# Designing a nanobody against a MaoC-like domain

The target is a MaoC-like domain-containing protein from Geodermatophilaceae.

Target sequence: MSQPTVFFEDLTVGRVFDLGAITVDRAEMIDFARRYDPQWYHVDPERAAASSWGDVIASGFFTASLCMKLYAENLLDRAAADTSPGMDELRWLAAVYGGDTLSLELTVEDAQPSSRSPELGTVSLRWVLSRDDVPVLRMRGRGWFRRREQLPD

Starting nanobody, numbered sequentially along the chain: QVQLQESGGGLVQPGGSLRLSCSASGSISSMHRLGWYRQALGKQRELVANILDDGRTFYIDSVKGRFTISRDNAKNMVYLQMNSLKPEDTAVYFCNAIRLRDLLGPIADDYWGQGTQVTVSS

A model of the two together, with the target as the first chain:
């Protein structure tokens, strides 16, 4: 779609978005960790099986990447989004295993017009990624979204 | 406190079968991981099989296809069905249970049984 359907004015404080779900592919999870987070409990199935976890668990950064994937595909793709200044909070709350289905909920916590650019608003967002209603990851951050354009006259 | 007690060990001929049982003094439904370890004479204790609270299992390569771990939460029992036994399976077998203290792990309460001898010889 070439035209966005979500603008700053649509991101009202308290609004909650269901941004879908993704099932963790175990091979992809391990491949990510071998490249970016090669700790034994992410990449060594035999050693992880003997641990209290009982199997390899996802890198926390892989879980965060899945959160971003759902957000990008199910909101940002249809939003008049600009860049973001970053994340204010990243919390890992539970271990994630291959085969887990993770669901994303997004909450708008604040929305303010930008003082630097009147065509933008700053939206404060909270992401919660859950397995069966049990949170596994929480993020908080800000995004810049464009205000609606209006026709002249 | 959970106490674990193994039974079902003994002497068996190669190719034979045994079923090990592990009785828990309390509920196993809260255990994240239940498992069987073995220790042969002069060797370190090694994991044989585990079963997680969501039903996932792991087996070491030398027992895959021959051993099956299972749990019965209602009876507080863990089982290891051992088929096609080989002399290399001769060891003391220990039941193990892990209760995670939080959802991230790895801090856990770790419970062990006393062990039961399995001897496979002709």

All structures and binding outcomes here come from computation rather than experiment.

## CDR1 and CDR2 near target Trp53 and Gly54

The first candidate combines His32Phe in CDR1 with Phe58Tyr in CDR2. Predicted target engagement falls sharply relative to the baseline, initially the starting nanobody. Binder His32 packs against target Trp53 and Tyr97, hydrogen bonding to the former's backbone and to the latter, while binder Phe58 rests on target Glu46 and Ala49. Phenylalanine cannot make histidine's side-chain hydrogen bonds, a plausible cause, but the candidate has no reliable pose and either mutation could be responsible.

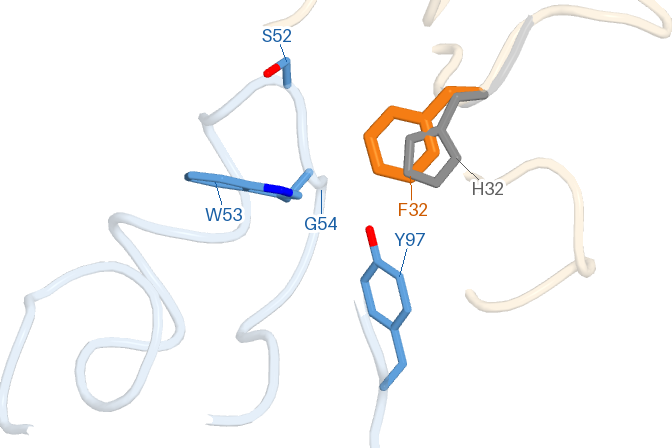
His32Phe overlaid on the baseline pose near target Trp53 and Tyr97, with the old side chain gray, the new one orange and target residues blue. Only one of the repeated predictions is pictured each time, with dashes for its possible hydrogen bonds; the text counts only contacts that most of the models share.

With Leu52His and Arg56Val in CDR2, the model suggests a long step backward. Binder Leu52 lies against target Gly54, and binder Arg56 packs on target Tyr97 while hydrogen bonding to the Gly98 backbone. Histidine makes a greasy contact polar, and valine lacks arginine's reach. Either might explain why no dependable pose emerges.

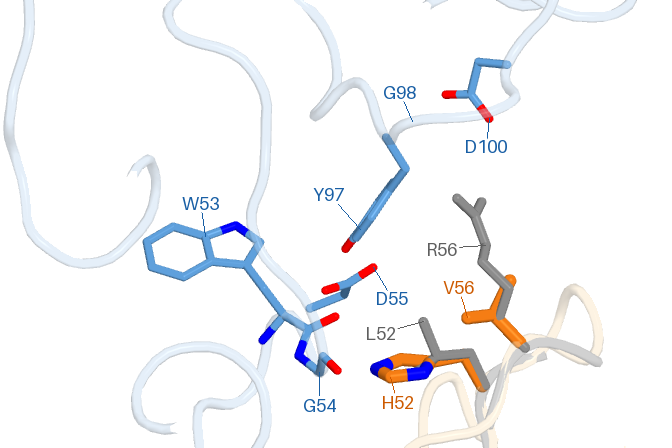
Leu52His and Arg56Val overlaid on the baseline pose near target Gly54, Tyr97 and Gly98.

## CDR3 and Arg33 along the target's loops

If Leu104Tyr is adopted in CDR3, the baseline is predicted to remain the better binder. The leucine nestles against target Trp92, Leu93 and Ala94, with its backbone hydrogen bonded to target Trp53. Tyrosine exchanges the Leu93 contact for Ala95 and gives up that bond, and binder Arg33 loses its bond to target Ala49. The larger ring probably shifts the loop.

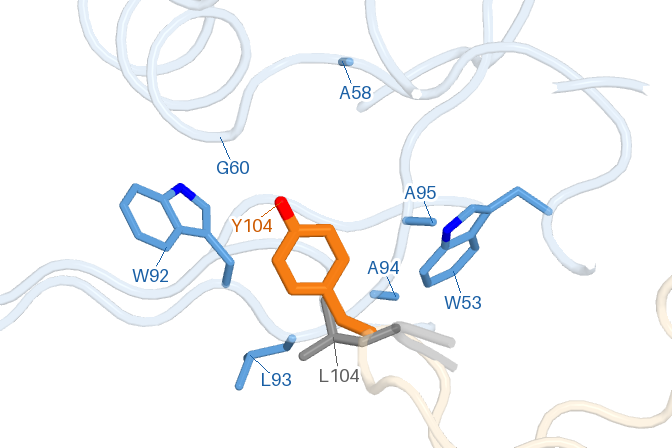
Leu104Tyr beside target Trp53, Trp92, Leu93, Ala94 and Ala95.

Swapped into the baseline, Arg33Met in CDR1 and Ala108His in CDR3 leave predicted binding about the same. Methionine packs on target Gly54 in place of arginine's hydrogen bond to the target Ala49 backbone. Histidine leans on target Ser52, which alanine only grazes. Binder Gly105 takes over from Pro106 in bonding to that serine, while binder His32 and Leu100 lose some packing. Gains and losses seem to cancel, and the baseline stays.

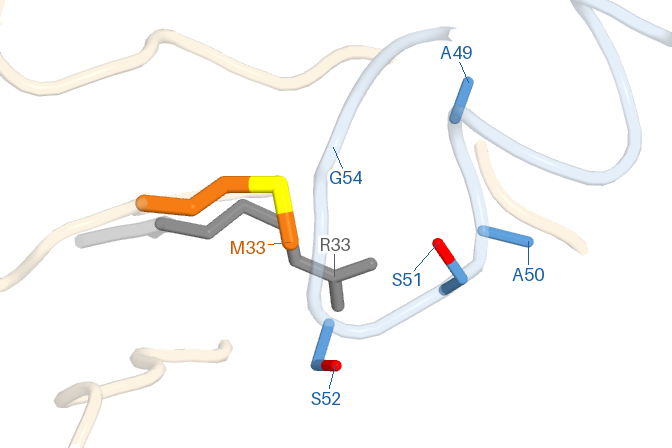
Arg33Met beside target Ala49, Ser52 and Gly54.

For Ile98Val with Leu103Pro, both in CDR3, the prediction is favorable, and the pair joins the baseline. Valine touches target Ser52 just as isoleucine does. Proline preserves leucine's packing on target Ala94 and its backbone hydrogen bond with target Ala95. These unchanged contacts do not explain the gain, although proline may stiffen the loop in a useful shape.

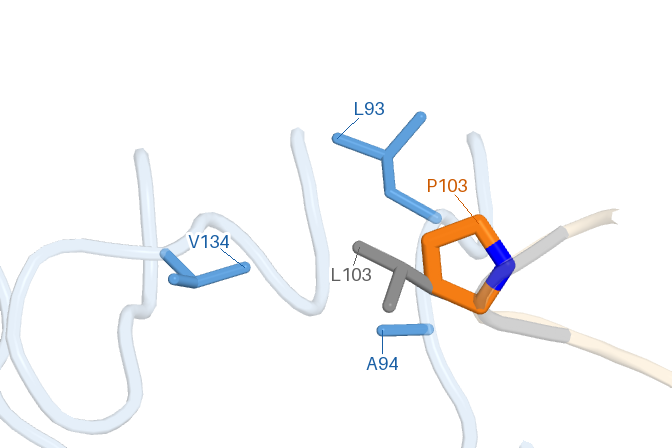
Leu103Pro beside target Leu93, Ala94 and Val134.

## The CDR2 flank and the contacts around target Ser52

The computed outcome for Asn50Met with Asp54Tyr in CDR2, measured against the baseline, is a heavy loss. Binder Asn50 hydrogen bonds to the target Ala49 backbone, a role methionine fills poorly. Binder Asp54 sits near the like-charged target Asp100, so tyrosine should remove repulsion, though it adds bulk. Without a credible pose, the effects cannot be separated.

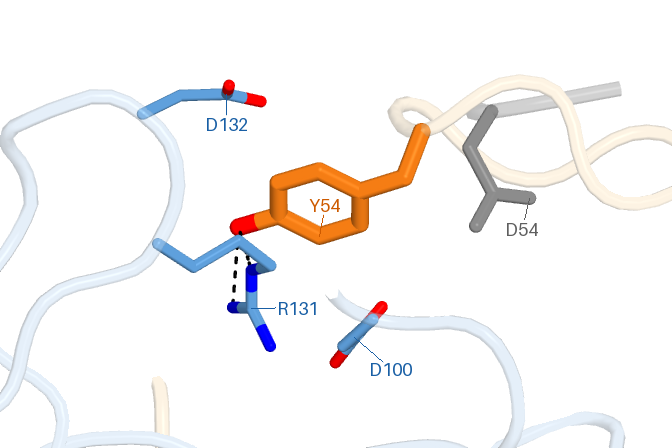
Asp54Tyr near target Asp100, Arg131 and Asp132.

Pairing His32Phe with Leu100Pro in CDR3 greatly reduces predicted engagement, again leaving no reliable pose. Besides losing the histidine's bonds to target Trp53 and Tyr97, the binder trades a leucine that covers target Ser52 for a residue that constrains the backbone. Suspicion of His32Phe grows, but it is never tested alone.

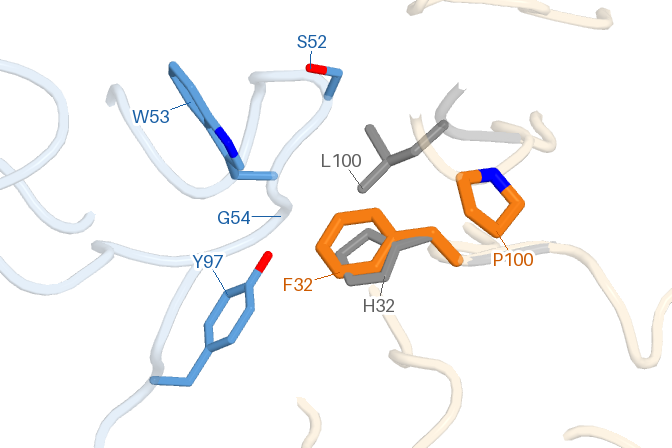
His32Phe and Leu100Pro overlaid on the baseline pose near target Ser52, Trp53 and Tyr97.

The Pro106Ile mutant, in CDR3, looks like an improvement in the model and becomes the baseline. Surprisingly, proline packs on target Trp53 and bonds through its backbone to target Ser52, whereas isoleucine makes no lasting contact. Near target Asp100, both the repulsion with binder Asp54 and a salt bridge from binder Arg56 disappear. The benefit may be indirect, perhaps from a more relaxed loop.

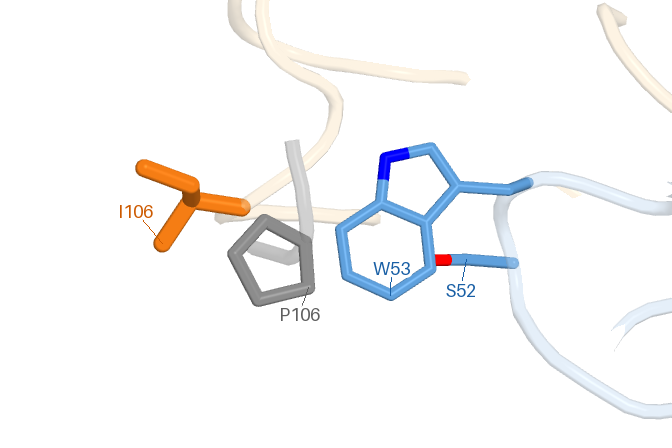
Pro106Ile near target Ser52 and Trp53.

Should Leu104Phe go ahead, the baseline is expected to bind better than the candidate. Phenylalanine keeps leucine's packing on target Trp92, Leu93 and Ala94 and the backbone bond to target Trp53. However, binder Arg56 loses its bond to target Gly98 and approaches the like-charged target Arg26. Taken with the tyrosine result, this suggests that a ring here disturbs how the whole binder sits.

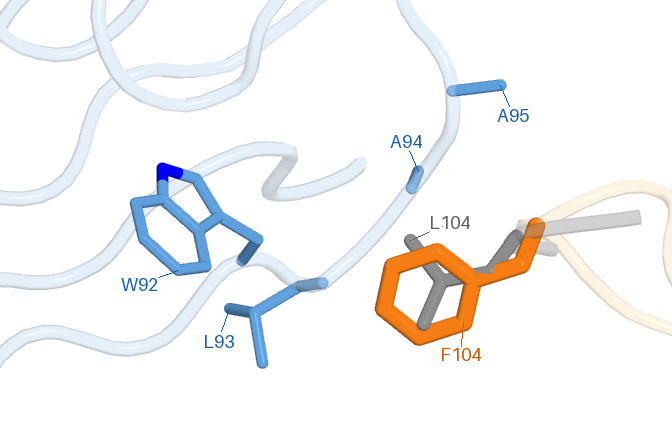
Leu104Phe beside target Trp92, Leu93, Ala94 and Ala95.

Introduced together, Asn50Trp and Leu104Val severely impair predicted binding, and no trustworthy pose remains. Binder Asn50 bonds to the backbone of target Ala49 and Gly54, where tryptophan is probably too large. Valine may also fall short of the target Trp92 to Ala94 patch that leucine covers.

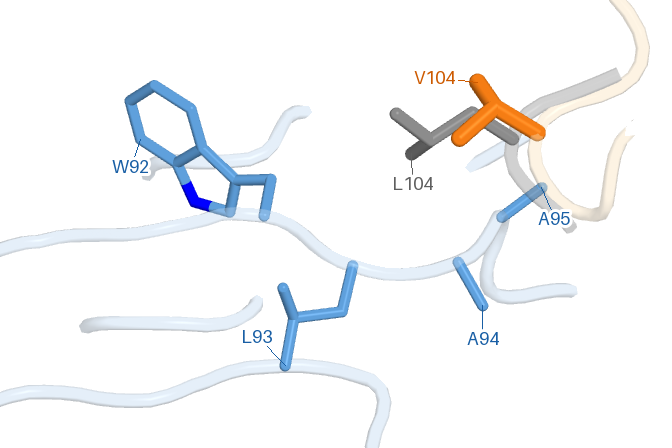
Leu104Val near target Trp92, Leu93, Ala94 and Ala95.

## The surface from target Glu46 to Gly54

For Arg33Gly alone, the prediction is strongly unfavorable. The arginine bonds to the target Ala49 backbone and packs on target Gly54, and without it the complex has no dependable pose. Since methionine is tolerated alongside Ala108His, a long, space-filling side chain may matter more than charge, though glycine could also loosen CDR1.

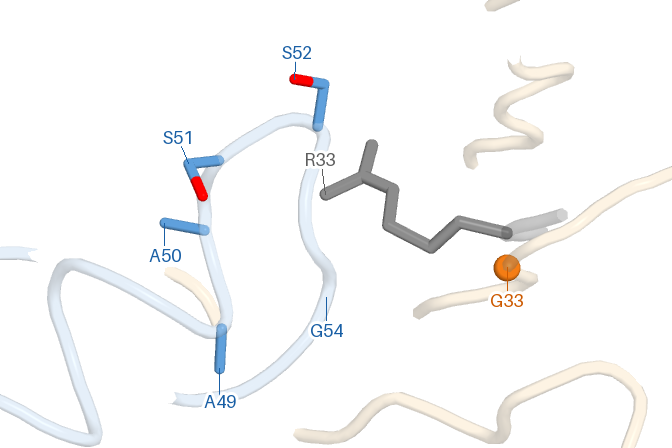
Arg33Gly near target Ala49, Ala50, Ser51, Ser52 and Gly54.

Against the baseline, the computed outcome for Leu52Trp is a large loss. The leucine meets target Gly54, whose lack of a side chain allows a close approach. Tryptophan yields no convincing pose, suggesting that this space cannot hold a bulky ring.

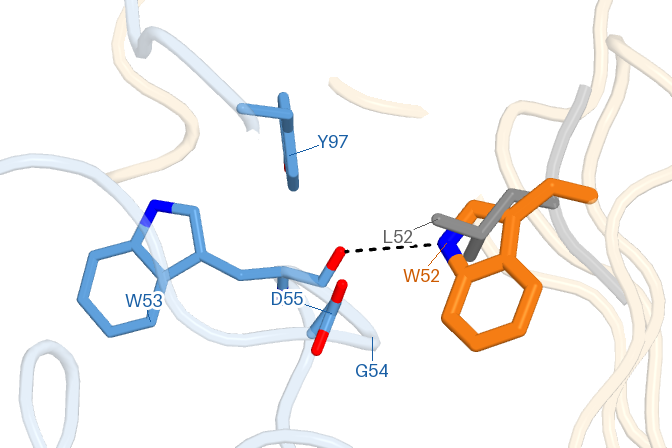
Leu52Trp near target Trp53, Gly54, Asp55 and Tyr97.

With Phe58Asn and Leu100Pro, predicted engagement drops far below the baseline. Asparagine retains the contact with target Ala49 and adds a hydrogen bond to the target Gly54 backbone, but loses phenylalanine's packing on target Glu46. Proline no longer holds against target Ser52. The new bond apparently cannot make up for these changes.

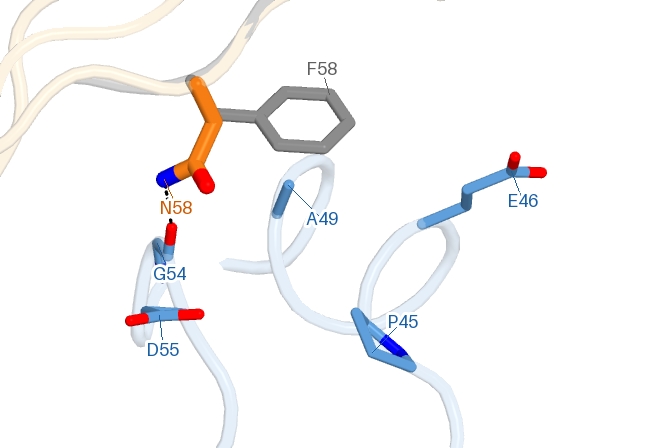
Phe58Asn beside target Glu46, Ala49 and Gly54.

The Leu52Ile and Asp54Ser double mutant looks like a step forward in the model and becomes the baseline. Isoleucine keeps the contact with target Gly54 and also reaches target Tyr97, while binder position 54 has no stable contact before or after. Binder Arg56 moves from target Tyr97 to pack on target Arg26, despite their like charges. Binder Tyr37 loses a bond to target Ala50, and binder Leu104 leaves target Trp92. Isoleucine's broader packing may help, but neither mutation is isolated.

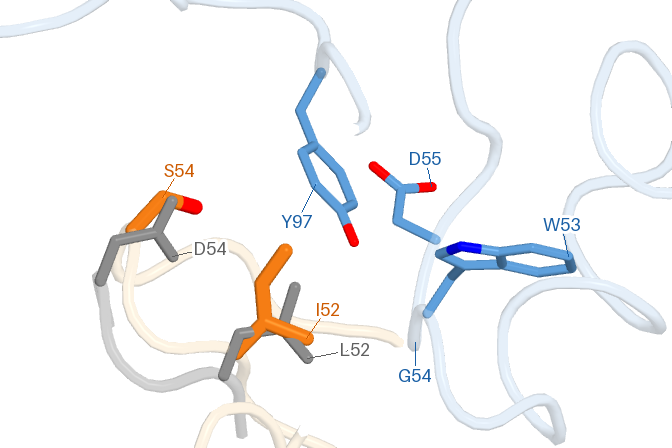
Leu52Ile and Asp54Ser near target Trp53, Gly54, Asp55 and Tyr97.

## Target Asp55 and the CDR3 contacts

If Arg56Asp and Ala108Thr go ahead, the baseline is predicted to be by far the better binder. Binder Arg56 now forms a salt bridge with target Asp55, and aspartate turns that attraction into repulsion while losing the packing on target Arg26. Threonine, like alanine, only brushes target Ser52. Charge reversal is the likelier cause, though other contacts shift too.

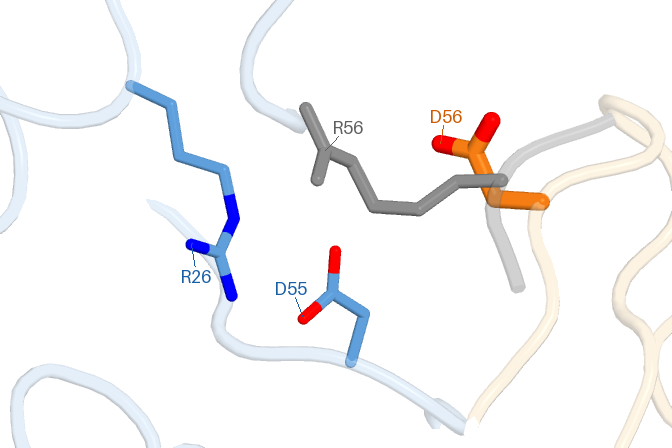
Arg56Asp beside target Arg26 and Asp55.

Placed in the baseline, Leu100Arg and Leu104Ile greatly weaken predicted binding. Isoleucine keeps leucine's contacts and regains target Trp92. Arginine, however, gives up packing on target Ser52 and merely skims it along with target Trp53, Ala95 and Tyr97. Binder His32 loses its hydrogen bonds and its packing on Trp53, so the long, charged newcomer may be disrupting that neighboring anchor.

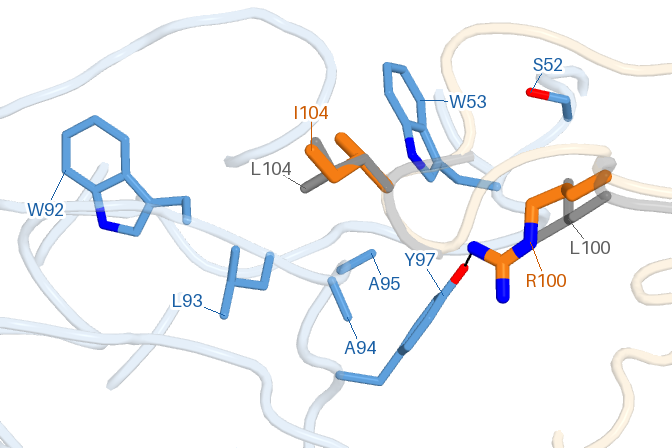
Leu100Arg and Leu104Ile near target Ser52, Trp53, Trp92, Ala94 and Tyr97.

## What this target wants

The best design carries Leu52Ile, Asp54Ser, Ile98Val, Leu103Pro and Pro106Ile. It has a confidently modelled interface and is predicted to bind far better than the starting nanobody.

Final sequence: QVQLQESGGGLVQPGGSLRLSCSASGSISSMHRLGWYRQALGKQRELVANIIDSGRTFYIDSVKGRFTISRDNAKNMVYLQMNSLKPEDTAVYFCNAVRLRDPLGIIADDYWGQGTQVTVSS

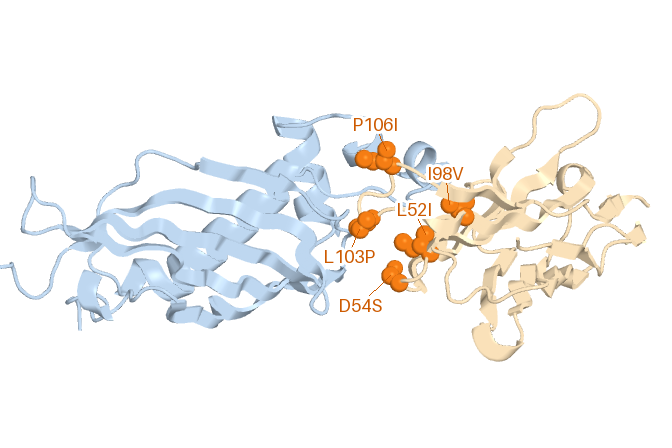
The final complex, with the target pale blue, the binder pale orange and the mutated side chains shown as orange spheres.

The predictions favor a binder that satisfies the exposed backbone between target Ala49 and Gly54. Histidine at binder position 32, a long side chain such as arginine at 33 and a compact asparagine at 50 supply those hydrogen bonds. Binder Leu47 and Phe58 cover the neighboring helix, a medium-sized aliphatic residue at 52 fits against target Gly54 and Tyr97, and a positive charge at 56 complements target Asp55.

In CDR3, the models favor Val98 and Leu100 against target Ser52, Pro103 along target Ala94 and Ala95, and Leu104 on target Leu93 and Ala94. They also prefer isoleucine to proline at 106, although it makes no steady contact.

The clearest predicted liabilities are glycine at binder position 33, tryptophan at 52 and aromatic rings at 104. Paired mutations also caution, less firmly, against phenylalanine at 32, large residues at 50, loss of Arg56, replacement of Phe58, and proline or arginine at 100.